User: A glutamine on a helix of my target, a DUF218 domain-containing protein from Pseudoalteromonas, sits against my nanobody's CDR3. What holds the pair together?

Target: MVVVLGAPNDRFGKLSDIARARGEYAAELYHRLSSQGQTHVLCTGGFGEHFNQSPWAHSALQQQYLITQGVERKALLAPTMSRFTFEDALLSQPVLASHAKACLHIVTSGFHLARVASIFDALYSQYRRTYHGCKTPVSACQYQALLVHERKVMARELCNIAAWRAGN

Starting nanobody: QVQLVESGGGLVQPGGSLRLSCAASGFTFSDYGFNWYRQVPGQGLEWVTSITTSGKTYYADSVKGRFTVSRDNPKSTVSLQMNSLKPEDTGVYYCMAVHEYYVGNEHWGQGTQVTVSS

Predicted structure:
């Protein structure tokens, strides 16, 4: 099972360089895994003012991109309409429940790995998980800004996880 | 009036070679990735190879090292060079164009028969 986490696209539906890098990594991983057995792909991401203002859900755009790279349509699971990283994990639970024995290969960017792992470790503790941080095709300056942002939001995310645990 | 026309199929002996061509018209060729699929009698469609808008290639394990996909954007054609052909490569080969980002936008050719038989 490959889970591809959403990233921004423009208002015309063109994936950002970050989103394309995740899609390309996921397609290569899918081809390696599918040579050993049936492999499915779950794409995440819906709509959002700073994320996706196009006519299509981000997950649908990523699915279209994966098809250009030979991911078969029948391998694509029903996408999730998540607005942010915690929802990527939460809204994927019903879709992934029908594949409960699968190892989850979670694809994101290297800068985002720590926060993604914290969320998925909490919500998917019963699954075997492998986290993949693809290379981020941005300048060193941009990459440091992404790392600074991840550090700033991590405390809030740990609070979100704790609140979810209290309500479950 | 989008068209994809496959050609170059035929009968060939095991170990032989064929070159398939897919001629595209009616859309902006450079905005599309291309897939080759094959239909074996009694089986569903099988993915064979892909070439992206940027020219990156992917191959099914059953054809790696034997098949090479390429695209010629000025001529609006995709080619599939098939070497060391085996009887299990027999089938109808379809070219499929998929838009990089217009969701659901895909086009299929009519197919060309490849028969590998002694």
């Amino acid at each position: 099972m490959v889970v591809v986490l959403g990233a921004p696209n423009d208002r015309f539906g063109k994936l950002s360089d970050i989103a394309r890098a995740r899609g390309e990594y996921a397609a290569e991983l899918y081809h390696r895994l599918s040579s050993q057995g049936q492999t499915h792909v779950l794409c995440t991401g819906g709509f959002g003012e700073h994320f996706n203002q196009s006519p299509w859900a981000h997950s649908a755009l990523q699915q279209q991109y994966l098809i250009t790279q030979g991911v078969e349509r029948k391998a694509l699971l029903a996408p999730t309409m998540s607005r942010f990283t915690f929802e990527d994990a939460l809204l994927s639970q019903p879709v992934l429940a029908s594949h409960a024995k699968a190892c989850l290969h979670i694809v994101t960017s290297g800068f985002h790995l720590a926060r993604v792992a914290s969320i998925f470790d909490a919500l998917y503790s019963q699954y075997r998980r492998t986290y993949h941080g693809c290379k981020t095709p941005v300048s060193a300056c941009q990459y440091q800004a992404l790392l600074v942002h991840e550090r700033k939001v991590m405390a809030r995310e740990l609070c979100n996880i704790a609140a979810w645990r209290a309500g479950n | 009036q989008v068209q994809l026309v496959e050609s170059g199929g035929g009968l060939v002996q095991p170990g032989g070679s064929l070159r398939l061509s897919c001629a595209a018209s009616g859309f902006t060729f450079s905005d599309y990735g291309f897939n080759w699929y094959r239909q074996v009698p009694g089986q569903g469609l099988e993915w064979v190879t892909s070439i992206t808008t940027s020219g990156k290639t992917y191959y099914a394990d059953s054809v790696k090292g034997r098949f090479t996909v390429s695209r010629d954007n000025p001529k609006s054609t995709v080619s599939l060079q098939m070497n060391s052909l085996k009887p299990e490569d027999t089938g109808v080969y379809y070219c499929m164009a998929v838009h990089e980002y217009y969701v659901g936008n895909e086009h299929w050719g009519q197919g060309t028969q490849v028969t590998v038989s002694s």

Advisor: That glutamine, Q64, hydrogen-bonds to the CDR3 backbone. Binder N35 and S50 bond to the backbone of target I67 and G70, and binder E106 pairs with target R73. Numbering is sequential along each chain, not an antibody scheme. All structures and outcomes here are predictions, with no measurements behind them.

User: Should Y58R in CDR2 be avoided?

Advisor: No, it greatly boosts predicted binding. The tyrosine only rests against target Q69. Arginine hydrogen-bonds to Q69 and the E24 backbone, lies along A27 and forms a salt bridge with E28. Its length and charge seem to suit this acidic helix. This mutant becomes the reference, the design to beat.

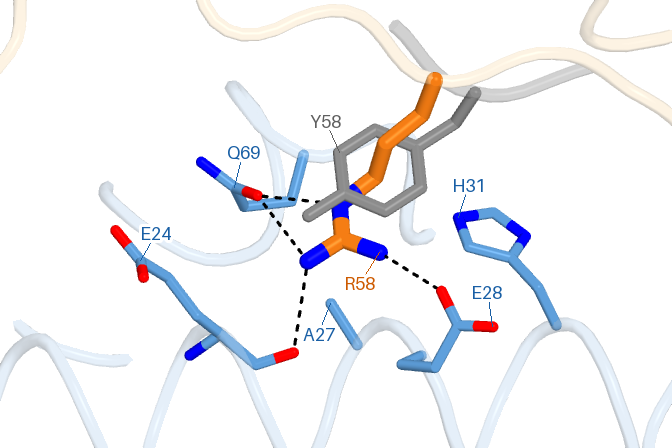
Y58R beside target E24, A27, E28, H31 and Q69, with the old side chain gray, the new orange and the target blue. Throughout, dashed lines are the polar contacts of just the one model drawn; only those that persist from model to model count as bonds in the text.

User: Does N35I in CDR1 weaken or strengthen the association?

Advisor: It weakens it sharply in the prediction. Isoleucine touches target I67 and T68 but cannot reproduce asparagine's hydrogen bond to the I67 backbone. Binder S50 also switches its bond from target G70 to T68. A polar side chain seems to belong here.

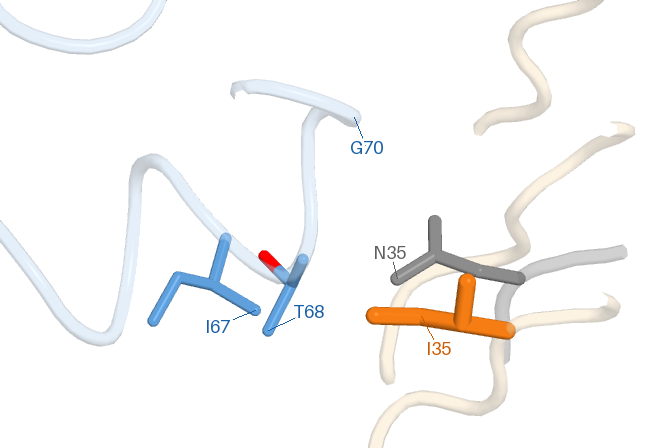
N35I with target I67, T68 and G70.

User: Is binding preserved with R58K plus N105D in CDR3?

Advisor: No, predicted binding is reduced. Lysine keeps the salt bridge to target E28 but none of arginine's other contacts, while D105 loses the backbone bond to target Q64. Either loss could be responsible.

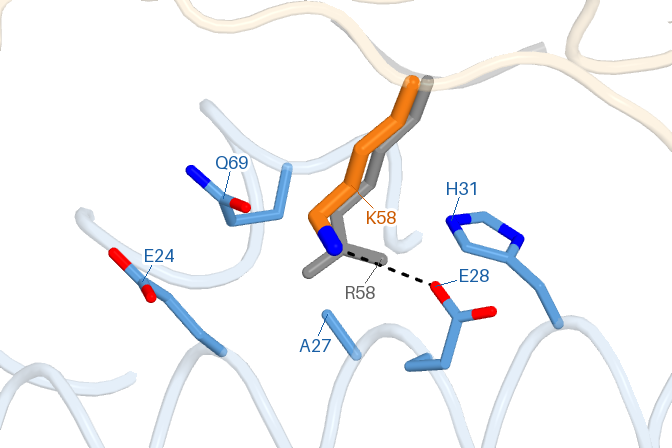
R58K with target E24, A27, E28, H31 and Q69.

User: Would R58K with V98I in CDR3 compromise the hold?

Advisor: Yes, probably severely. The mutant cannot be placed reliably on the target, so its contacts are unknown. It alters both the arginine and the valine lying against target I67 and T68, and their effects cannot be separated.

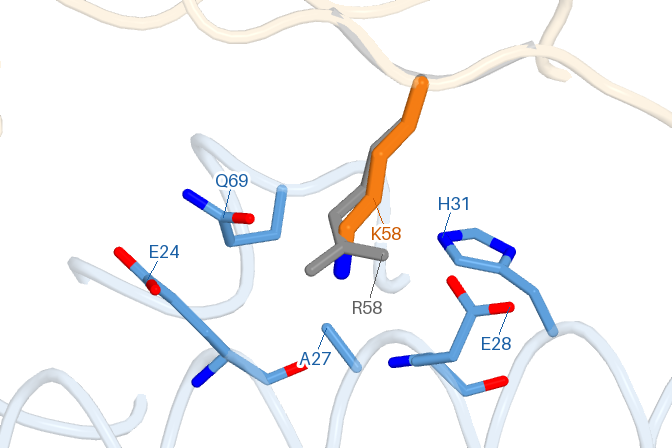
R58K overlaid on the reference pose, near target E24, E28 and Q69.

User: Would ordering E100A in CDR3 give me a better binder?

Advisor: No, a much worse one is predicted. Glutamate only grazes target R20, Q64 and Y65, and alanine just brushes Q64. Binder R58 loses some contact with target Q69, but these small changes hardly explain the drop.

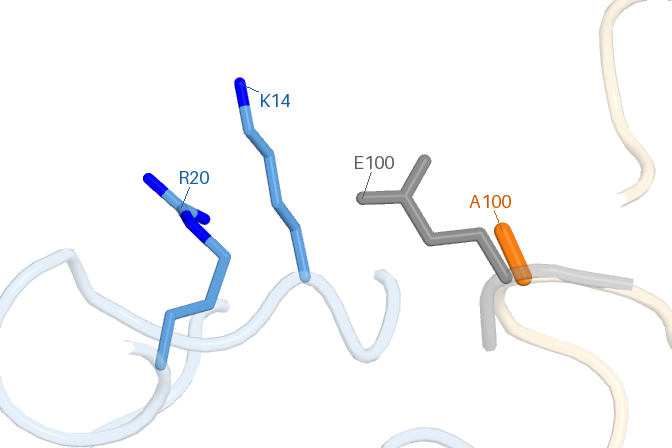
E100A with target K14 and R20.

User: Should Y102R with V103P, both in CDR3, be avoided?

Advisor: No, the pair improves predicted binding. R102 keeps the backbone bond to target Q64 but gives up tyrosine's contact with W56. Proline, like valine, nestles against target W56, A60 and L61. It may stiffen the loop usefully, though neither edit can take the credit alone. Both enter the reference.

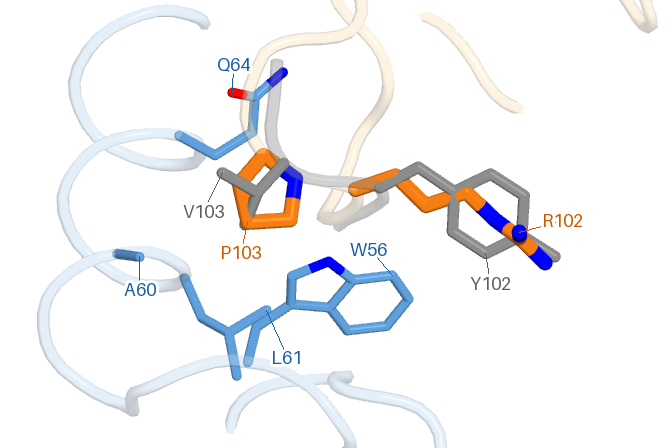
Y102R and V103P with target W56, A60, L61 and Q64.

User: Does R58K with R102H weaken or strengthen the association?

Advisor: It is predicted to weaken it greatly, and no trustworthy binding arrangement emerges. Every mutant with K58 has fallen behind, which casts suspicion on lysine, but each carries another edit too.

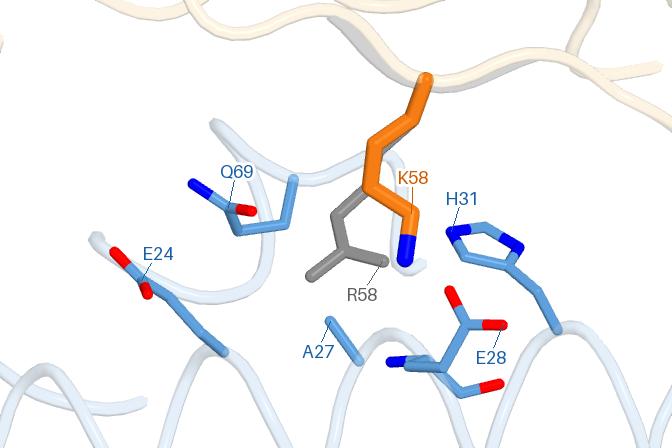
R58K superimposed on the reference pose, beside target E24, E28 and Q69.

User: Is binding preserved with G104F in CDR3?

Advisor: Yes, essentially preserved in the prediction. The backbone bond to target Q64 stays, and the ring reaches target R73. There seems to be room for bulk, but the added contact brings no clear gain, so the reference keeps glycine.

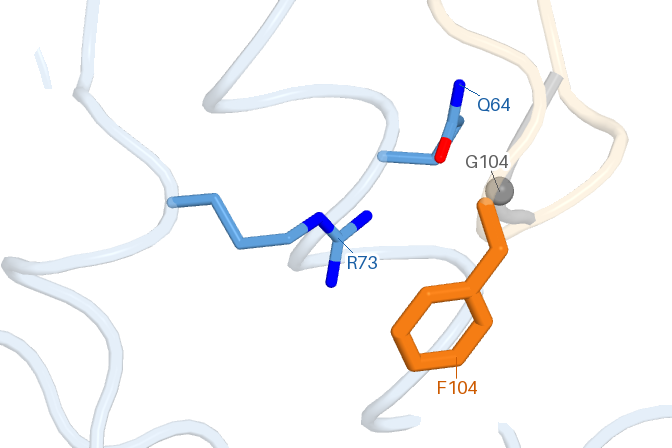
G104F with target Q64 and R73.

User: Would V98L with N105I compromise the hold?

Advisor: Yes, it is expected to loosen greatly. Leucine covers target I67 and T68 as valine does, but binder positions 104 and 105 both lose their backbone bonds to target Q64. The loop may have shifted, through either edit.

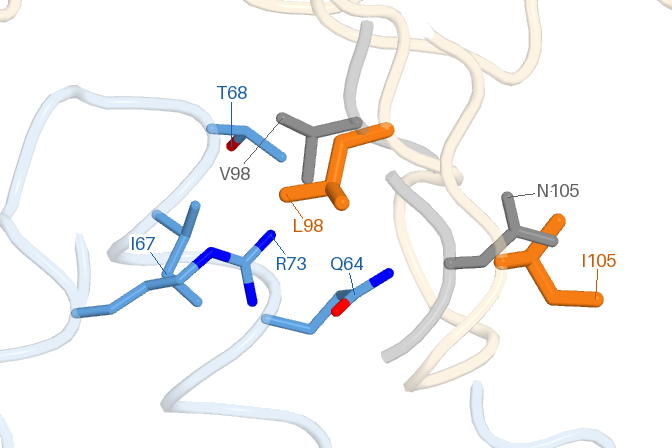
V98L and N105I with target Q64, I67, T68 and R73.

User: Would ordering R102S with G104L give me a better binder?

Advisor: No, a far worse one by prediction. Both positions keep their backbone bonds to target Q64, so the contacts offer no explanation, and neither edit can be singled out.

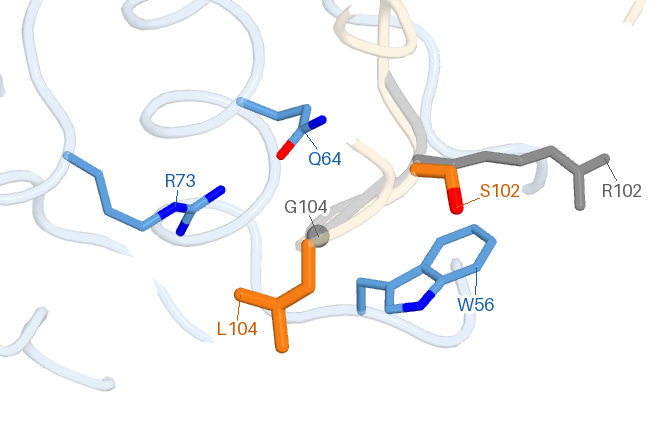
R102S and G104L with target W56, Q64 and R73.

User: Should G104I be avoided?

Advisor: No, it boosts predicted binding. Isoleucine keeps the backbone bond to target Q64 and adds no contact itself. Elsewhere, binder S50 gains a bond to the target T68 backbone, and binder K56 and E100 meet target E24 and Y65, respectively. Binder P103 leaves target L61, and binder N105 lets go of Q64. The branched side chain may reshape the loop and reseat the nanobody. This mutant is now the reference.

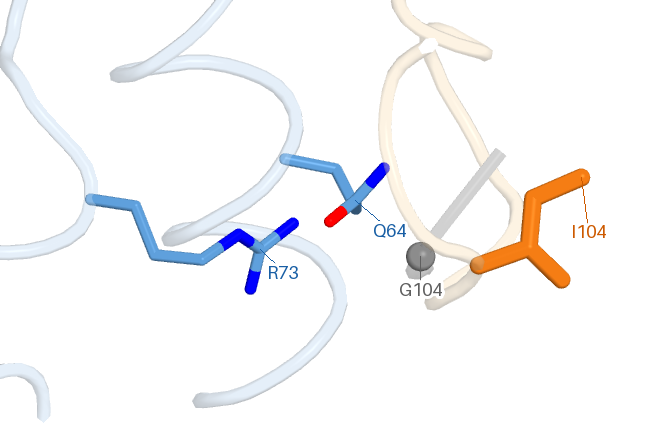
G104I with target Q64 and R73.

User: Does G33A in CDR1 with S50D in CDR2 weaken or strengthen the association?

Advisor: It weakens the modelled association drastically, leaving no dependable placement. In the reference, G33 skims target T68, and S50 donates hydrogen bonds to the target backbone at T68 and G70. Aspartate is ill suited to that role, though alanine could also crowd the interface.

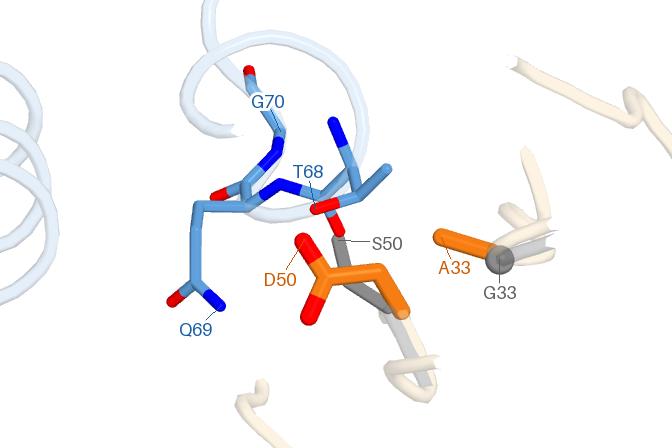
G33A and S50D laid onto the reference pose, with target T68, Q69 and G70.

User: Is binding preserved with V98Y?

Advisor: No, predicted binding falls steeply. Tyrosine touches target T68 but loses I67, while binder S50 and R58 lose their bonds to the backbone of target G70 and E24. The ring may be too large, nudging CDR2 out of place.

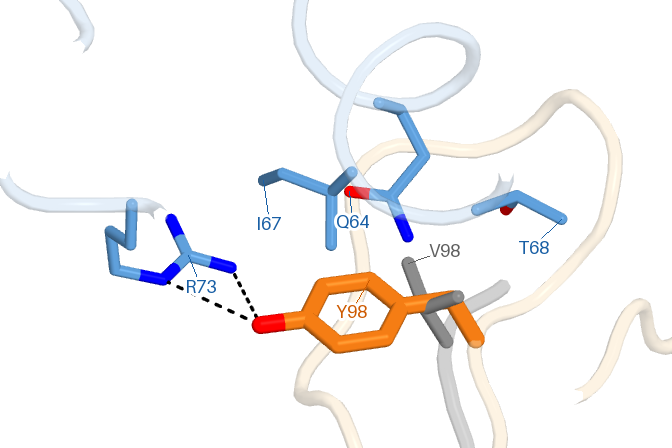
V98Y with target Q64, I67, T68 and R73.

User: Would P103I compromise the hold?

Advisor: Yes, badly, according to the prediction. Isoleucine keeps target W56 and A60 and adds L61 and Q64, while binder E100 slips off target T68. More contact does not help here, perhaps because proline's hold on the loop's shape matters more.

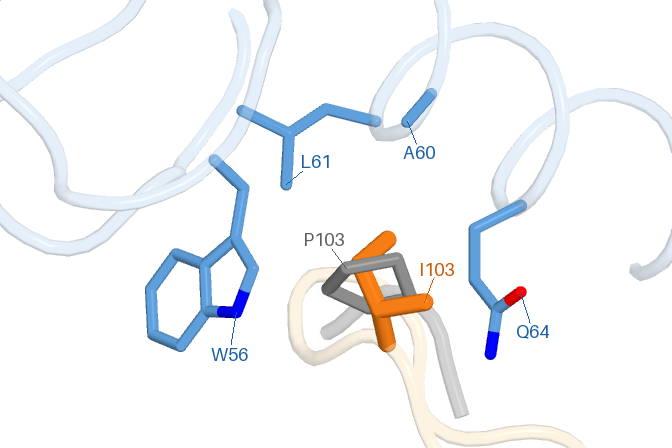
P103I with target W56, A60, L61 and Q64.

User: Would ordering R102N give me a better binder?

Advisor: No, expect a much worse one. Like arginine in the current reference, asparagine touches target W56 and bonds to Q64 through its backbone. However, binder E100 loses target Y65 and T68, and binder I104 loses Q64, suggesting that the shorter side chain unsettles the surrounding loop.

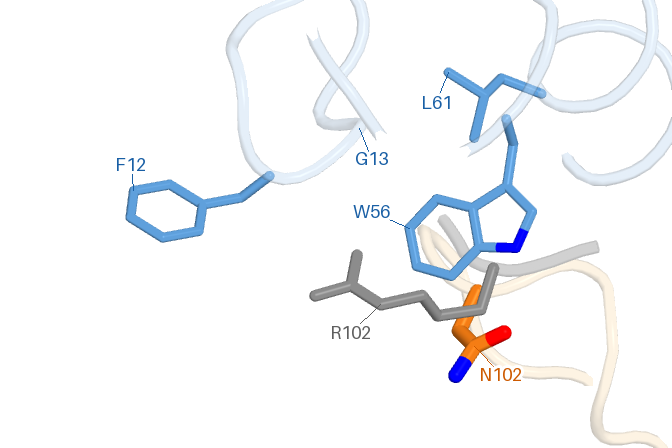
R102N with target F12, G13, W56 and L61.

User: Should R58M be avoided?

Advisor: Yes, predicted binding drops. Methionine still lies along target A27 and E28, but loses the salt bridge and the hydrogen bonds to E24 and Q69. Length alone appears insufficient without arginine's charged, hydrogen-bonding tip.

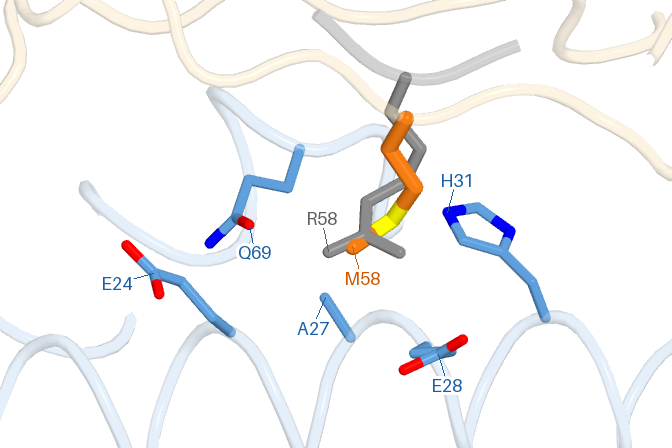
R58M with target E24, A27, E28, H31 and Q69.

User: Which design comes out best, and what does this target want?

Advisor: The best carries Y58R, Y102R, V103P and G104I. Its predicted binding is far better than the start's, and its modelled interface is confident.

Final nanobody: QVQLVESGGGLVQPGGSLRLSCAASGFTFSDYGFNWYRQVPGQGLEWVTSITTSGKTRYADSVKGRFTVSRDNPKSTVSLQMNSLKPEDTGVYYCMAVHEYRPINEHWGQGTQVTVSS

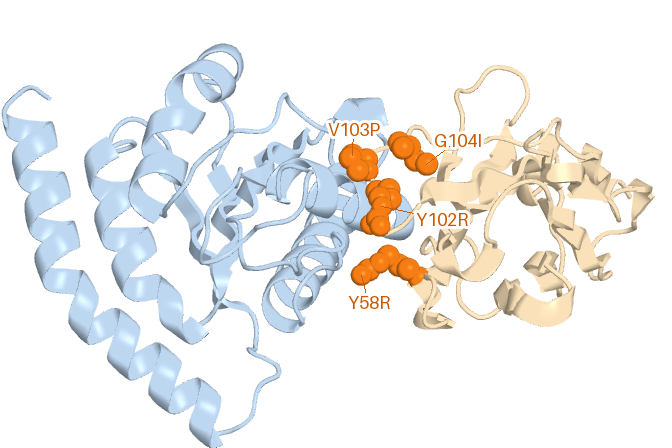
The final complex, target pale blue and binder pale orange, with side chains that differ from the start as orange spheres.

The predictions favor arginine at binder position 58, bridging target E24, E28 and Q69, and small, neutral hydrogen-bond donors, N35 and S50, facing the target backbone from I67 to G70. In CDR3, they favor a compact V98 against target I67 and T68, and a loop that presents its backbone to target Q64. That loop does best with E100, R102, I104 and a proline at 103 against target W56 and A60. Binder W47 against target H31 and binder E106 paired with target R73 persist, though neither is tested.

The predictions argue against tyrosine or methionine at binder position 58, isoleucine at 35 or 103, tyrosine at 98, alanine at 100 and asparagine at 102. Lysine at 58 and aspartate at 50 are suspect, but appear only alongside other edits.